# Side-chain replacements in a nanobody modeled against a bacterial acyl carrier protein

An arginine on a helix of the target, a bacterial acyl carrier protein, stood out in a site otherwise rich in alanine, glycine and valine. Structures and outcomes were computed rather than measured, so every binding effect is a prediction.

Target sequence: MTVTANETFAADAVAAHLKQFIVDALFIDMEPAEITDDMLLGTDVGVDSLGFAELLAHLEDEYGISVTDGEFVPDNFATVGRIVALVGRKLAG

Starting nanobody (VHH), numbered sequentially rather than by an antibody scheme: QVQLVESGGGLVQAGGSLRLSCAASRSISNIYLMGWYRQAPGKQRELVADITRGGDTIYADSVKGRFTIARDNAKNTAYLQMNSLKPEDTAVYYCNAIRGGNLFISLWGQGTQVTVSS

Co-folded model of the target and the binder:
């Protein structure tokens, strides 16, 4: 069995999970694969303020992390790539 | 164990420039995020700039327009170009990397001193 580098990459797994969640749970009319890591979730993808709140709650539940008010800001939530960075920092400790 | 090694620090007059480099002590993969933090005596460590694997950058407000972060993904090396340096930029600058392999791991350098004289 060949294990690809991407199957062991936690960052890629989080990104893929987020894209699926955004499409399925936030009812975005896109395929998950159409969401790139650098697309703006608000303007390019169409996630609204309620969607970001649901995304925050999901991240806390799924990864067992606690996101502070200071962390729940546009710099950290603007793109899938930035959310993966936030999750990675929280899980790395 | 992989270590991050900073270089390029030193003493410079206000208005001058320095370029910091951060490289891993050996070849590593799966670096998702690289960045620079700084800490002045008696102050908390603060983010200066970071850059994702995809090239998305964030800068602290205090350095926007003066500092530029870049990375070479093939070499897993990050660079911080610091222009128009001010005495308040004086600090120890630390490189940080987040590996996103089978689990998330934070790597830190030991720091390089930057001193800006007036």
């Amino acid at each position: 069995m060949t294990v690809t580098a991407n199957e062991t990459f936690a960052a890629d797994a989080v990104a893929a999970h987020l894209k699926q969640f955004i499409v399925d749970a936030l009812f975005i009319d896109m395929e998950p694969a159409e969401i790139t890591d650098d697309m703006l979730l608000g303007t390019d993808v169409g996630v609204d303020s309620l969607g970001f709140a649901e995304l925050l709650a999901h991240l806390e539940d799924e990864y067992g992390i606690s996101v502070t008010d200071g962390e729940f800001v546009p710099d950290n939530f603007a793109t899938v790539g930035r959310i993966v960075a936030l999750v990675g920092r929280k899980l790395a400790g | 164990q992989v270590q991050l090694v900073e270089s390029g620090g030193g003493l410079v007059q206000a208005g001058g420039s320095l370029r910091l480099s951060c490289a891993a002590s050996r070849s590593i993969s799966n670096i998702y995020l690289m960045g620079w933090y700084r800490q002045a005596p008696g102050k908390q460590r603060e983010l200066v700039a970071d850059i994702t694997r995809g090239g998305d950058t964030i800068y602290a407000d205090s350095v926007k327009g003066r500092f530029t972060i870049a990375r070479d993904n093939a070499k897993n090396t990050a660079y911080l170009q610091m222009n128009s340096l001010k005495p308040e930029d004086t600090a120890v600058y630390y490189c940080n990397a987040i590996r996103g392999g089978n689990l998330f791991i934070s790597l830190w350098g030991q720091g390089t001193q930057v001193t800006v004289s007036s």

The arginine, target R82, began in salt bridges with binder D50 and D56, with binder I58 lying against it. The binder's CDR1 and CDR3 loops covered the neighboring, largely nonpolar surface, and CDR3 formed backbone hydrogen bonds with target A10 and A11.

Round 1. N30I changed a CDR1 asparagine that rested against target F9. The variant was predicted to bind less strongly, and it could not be placed reliably on the target. A nearby aromatic ring was evidently not enough to favor an aliphatic side chain, perhaps because isoleucine's branching constrained the loop.

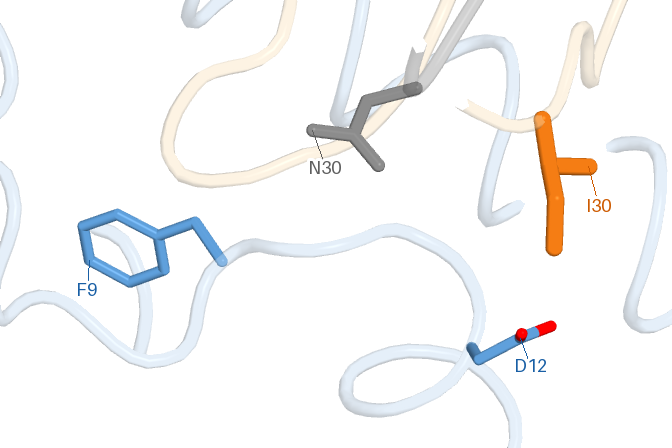
N30I near target F9 and D12, with the old side chain in gray, the new one in orange and target residues in blue. Only one of the repeated predictions is pictured each time, with dashes for its possible hydrogen bonds; the discussion ignores those that don't recur across predictions.

Round 2. N102W replaced a CDR3 asparagine that only grazed target A10. Applied to this binder, it was predicted to be detrimental to binding. No dependable binding mode emerged. The large indole may have crowded this edge of the site or altered the loop beside binder G100 and G101, which supplied the backbone hydrogen bonds.

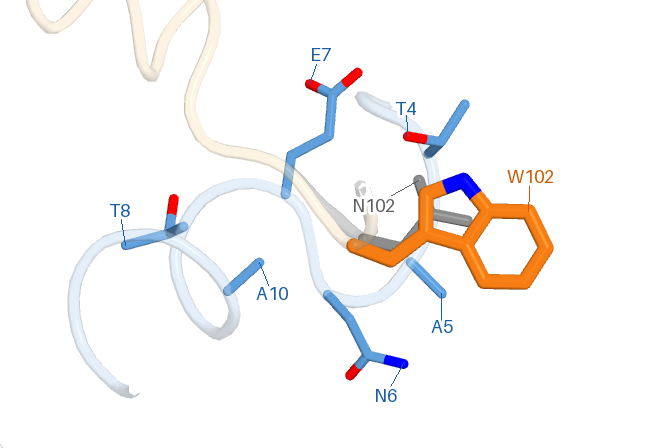
N102W with target T4 to T8 and A10.

Round 3. R53K+N102Y changed the CDR2 arginine that formed a salt bridge with target D12, along with the asparagine beside target A10. With this pair, the binder was predicted to hold the target less firmly, and its position was uncertain. Lysine keeps the charge but lacks arginine's broad hydrogen-bonding group, while tyrosine again put a ring at position 102. Either could have been responsible.

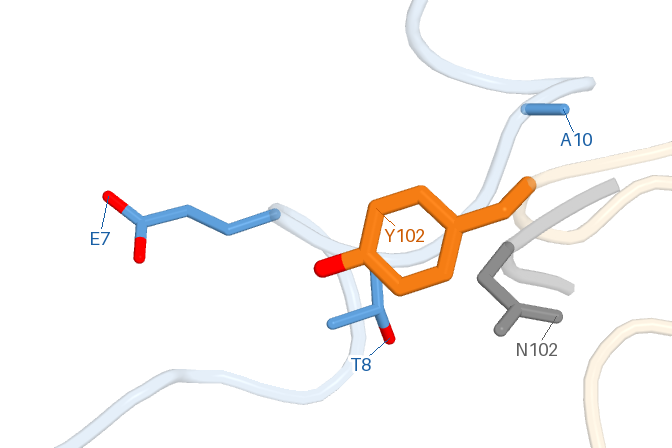
N102Y near target E7, T8 and A10, with the variant laid onto the earlier pose.

Round 4. D56P replaced a CDR2 aspartate that engaged target R82 through a salt bridge and a backbone hydrogen bond. With D56P, the binder was expected to bind the target less avidly, and the models gave no trustworthy complex. Proline has no polar side chain to offer the arginine, and its ring may also have distorted the loop.

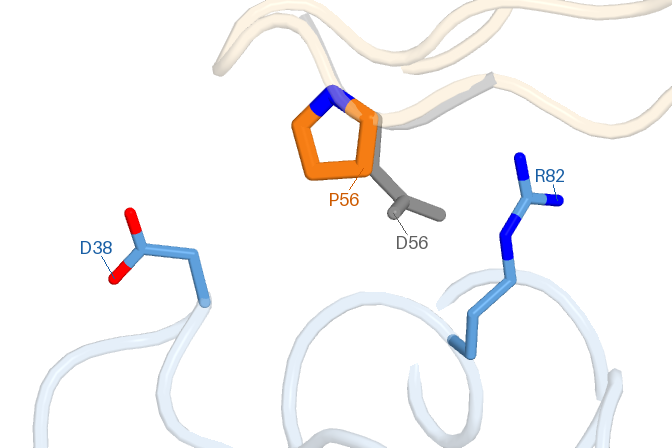
D56P near target D38 and R82, with the variant laid onto the earlier pose.

Round 5. I98F+L103I altered CDR3, where I98 lay against target G88 and R89 and L103 brushed target A10. The binder ended up with worse predicted binding and no well-defined orientation. Phenylalanine may have been too bulky against the helix, but its effect could not be separated from that of L103I.

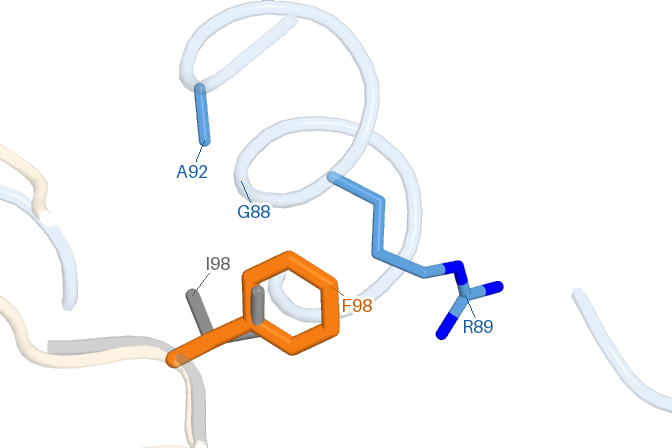
I98F near target G88, R89 and A92, with the variant laid onto the earlier pose.

Round 6. F104I replaced the CDR3 phenylalanine seated among target A10, A11, V14, G88, L91 and A92. The complex was predicted to be less tight than that of the running best, and its geometry was unreliable. Small target residues leave room for a broad ring, and isoleucine, though also hydrophobic, probably could not fill that space.

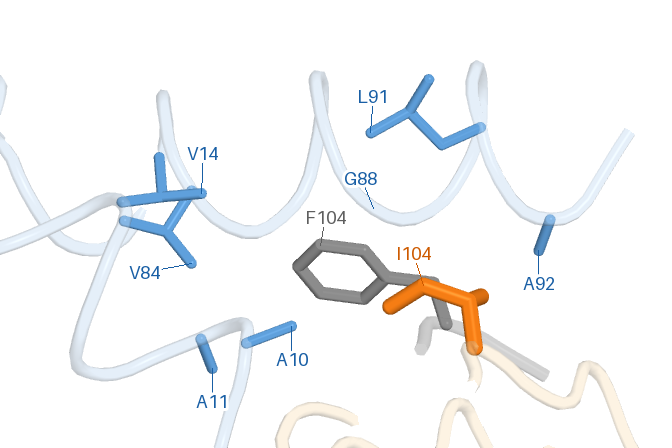
F104I among target A10, A11, V14, V84, G88, L91 and A92, with the variant laid onto the earlier pose.

Round 7. N30R returned to the asparagine resting on target F9. The variant was predicted to bind about as strongly, so the starting design remained the running best. Arginine also lay against F9, which suggested that the position had room for a long, flexible side chain but gained little from its charge.

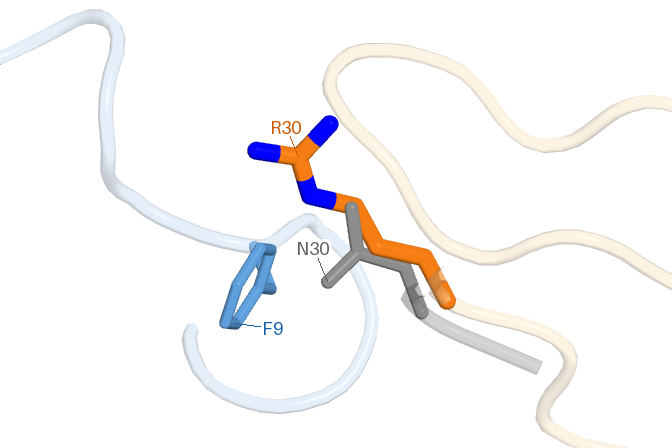
N30R beside target F9.

Round 8. L33Y changed a CDR1 leucine in contact with target A85. It was predicted to be detrimental to binding, and the modeling did not settle on a convincing complex. The longer, rigid tyrosine may have fitted poorly over A85, which lies between R82 and R89 on the same helical face.

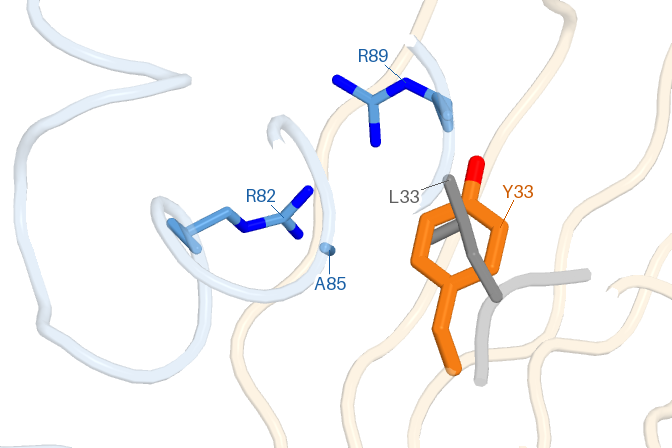
L33Y near target R82, A85 and R89.

Round 9. T52Y replaced a CDR2 threonine in marginal contact with target R82. With T52Y, the modeled binder held the target less firmly, and its placement was doubtful. An added ring could have crowded the polar contacts around the arginine.

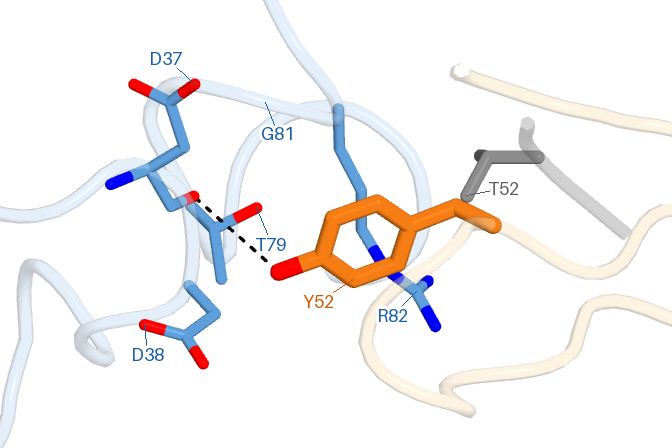
T52Y near target D37, D38, T79, G81 and R82.

Round 10. L103Q changed the CDR3 leucine that brushed target A10. With L103Q, the binder was expected to bind the target more avidly, and it became the running best. Glutamine touched A10 just as lightly, so the contacts did not explain the gain. A polar side chain may simply have suited a position with little target surface to bury.

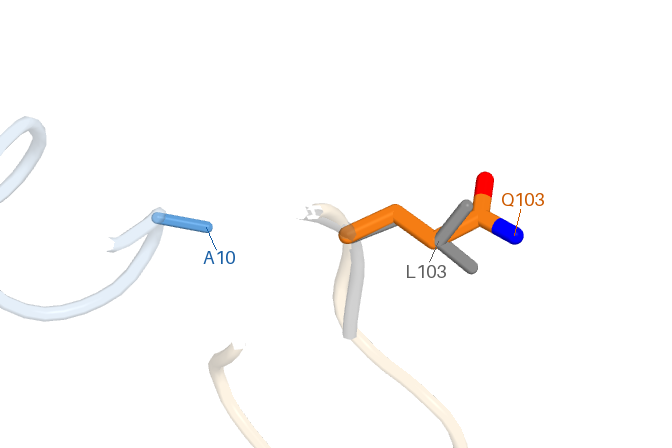
L103Q beside target A10.

Round 11. N30H, made on the L103Q design, replaced the asparagine against target F9. The binder ended up with better predicted binding, and the replacement was carried forward. Histidine kept the F9 contact and added no new partner. Its flat, polar ring may have sat more comfortably there than the side chains tried earlier.

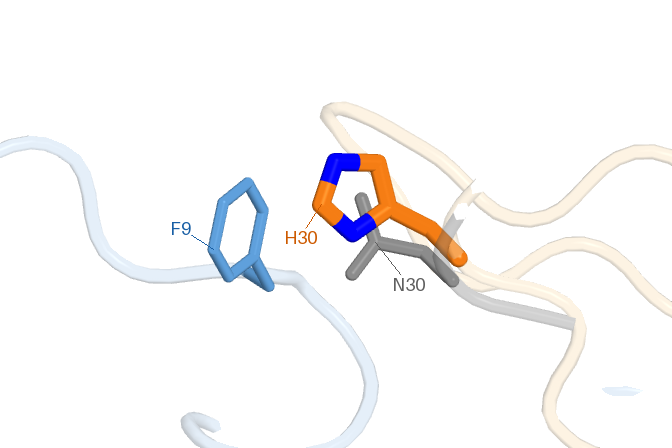
N30H beside target F9.

Round 12. S106L replaced a CDR3 serine at the fringe of target A92. The complex was predicted to be far less tight than that of the running best, and no credible arrangement was found. So light an original contact did not account for the size of the loss. Leucine may have crowded the helix end or disturbed CDR3.

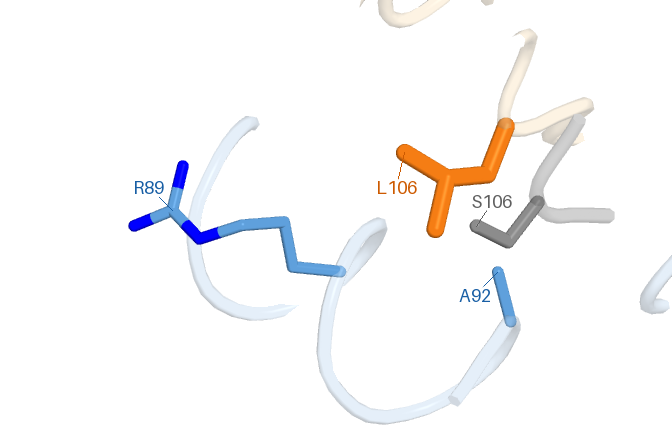
S106L near target R89 and A92.

Round 13. D56Y changed the aspartate held to target R82 by a salt bridge and a backbone hydrogen bond. The variant was predicted to bind much less strongly. The binder shifted on the target, leaving Y56 away from R82 and only skimming target H17. Binder F104 gained contact with target V87, but H30 lost target F9, and Y32 lost both target V84 and its hydrogen bond to the G81 backbone. A bulky ring appeared incompatible with the original fit around R82.

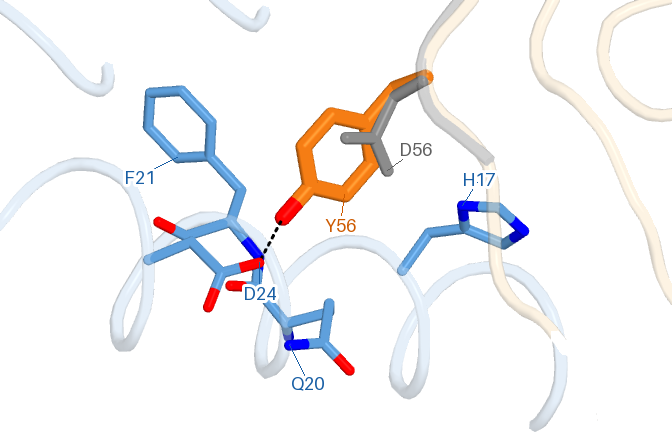
D56Y near target H17, Q20, F21 and D24, with the old binder laid onto the new pose.

Round 14. H30G+D56S replaced the histidine on target F9 and the aspartate paired with target R82. The combination was predicted to be beneficial for binding and became the running best. G30 gave up F9 and lightly touched target E7 and T8. S56 kept the backbone hydrogen bond to R82 and exchanged the salt bridge for another hydrogen bond, while binder I98 gained contact with target A92.

Glycine may have relaxed CDR1, and serine, unlike proline or tyrosine, offered a compact polar partner for R82. Neither was tested alone, so the gain belonged to the pair.

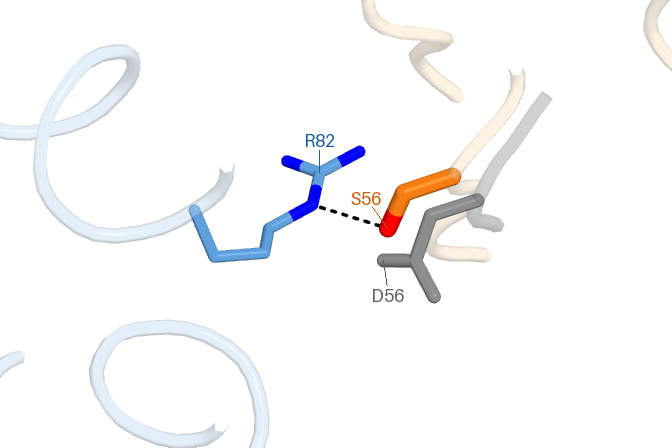
D56S beside target R82.

Round 15. I31S+Y32L altered CDR1, where I31 grazed target T8 and Y32 lay on target A11, V84 and A85 while hydrogen bonding to the G81 backbone. With this pair, the binder was predicted to hold the target far less firmly. Its position shifted, and S31 made no consistent contact. L32 retained the nonpolar contacts but not the hydrogen bond. The missing hydroxyl was a plausible cause, although I31S may also have contributed.

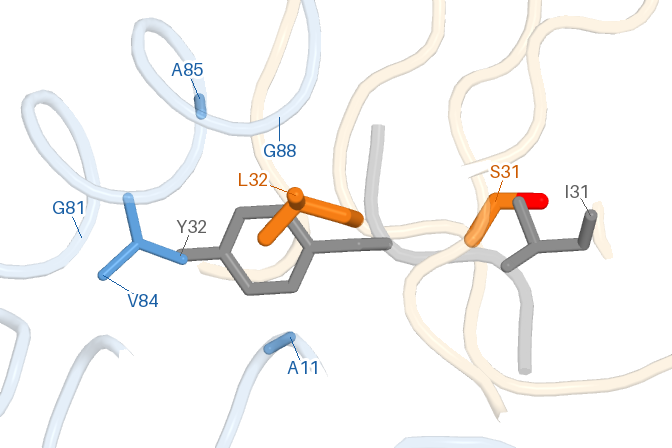
I31S+Y32L near target A11, G81, V84, A85 and G88.

Round 16. G100S changed a CDR3 glycine whose backbone was by then hydrogen bonded to the backbones of target F9, A10 and A11. With G100S, the binder was expected to bind the target much as before, and the replacement was not kept. Serine lay against target T8 and hydrogen bonded to the A10 and A11 backbones, but no longer to F9. The gain and loss may have offset each other.

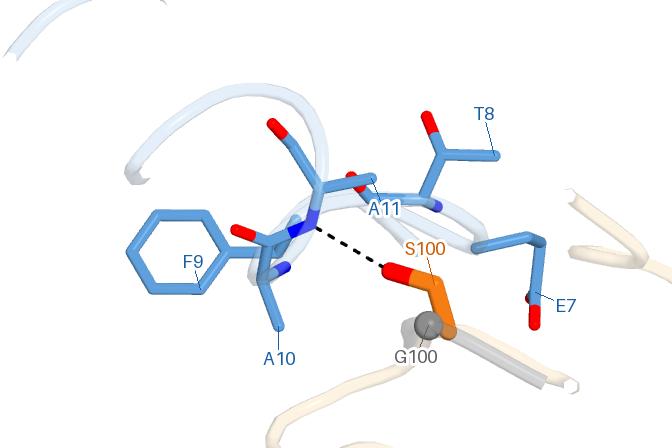
G100S beside target E7 to A11.

Round 17. S27R replaced a CDR1 serine that had no persistent contact with the target. The binder ended up with about the same predicted binding, and the running best was unchanged. Arginine likewise found no lasting partner, probably because the position lay outside the interface.

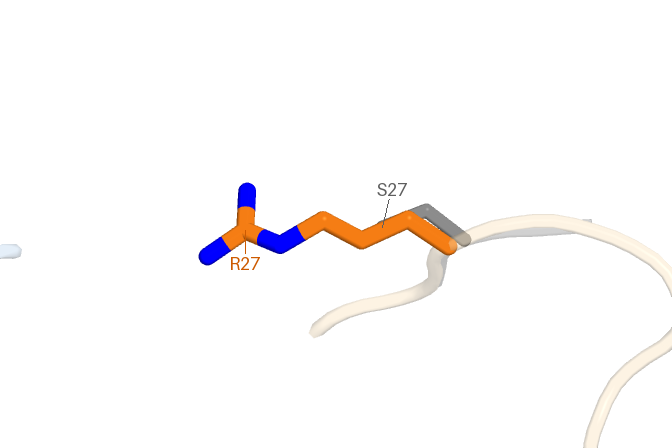
S27R, with no target residue close enough to be drawn.

The best design overall came from round 14 and differed from the start by N30G+D56S+L103Q. Its predicted binding was far better than that of the starting nanobody, and its interface was modeled with confidence.

Final sequence: QVQLVESGGGLVQAGGSLRLSCAASRSISGIYLMGWYRQAPGKQRELVADITRGGSTIYADSVKGRFTIARDNAKNTAYLQMNSLKPEDTAVYYCNAIRGGNQFISLWGQGTQVTVSS

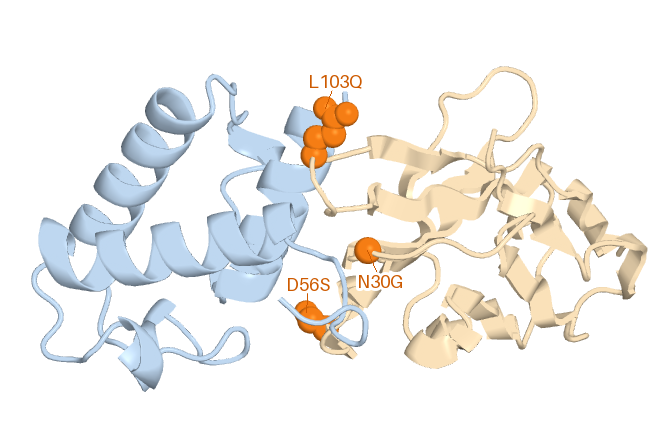
The final complex, with the target in pale blue, the binder in pale orange and side chains that differ from the start as orange spheres.

The predictions favored a binder that laid aromatic and aliphatic side chains on the target's small helical residues. Binder F104 filled the space bounded by target A10, A11, V14, G88, L91 and A92, where isoleucine was a poor substitute. Y32 combined nonpolar contact with a hydrogen bond to the target G81 backbone. L33 and I98 covered the helix from target A85 to A92, and the backbones of G100 and G101 paired with target F9 to A11.

The target's charged residues were met by polar partners. Binder D50, which was never varied, formed salt bridges with target R82 and R89, while S56 hydrogen bonded to R82 and I58 lay against R82 and D75. Binder R53 engaged target D12 and T8, and S29 hydrogen bonded to target E7.

At the margins, the predictions favored glutamine at binder position 103 and histidine or, together with S56, glycine at 30. They disfavored isoleucine at 30, proline at 56, leucine at 106 and large aromatic rings at 33, 52, 56 and 102.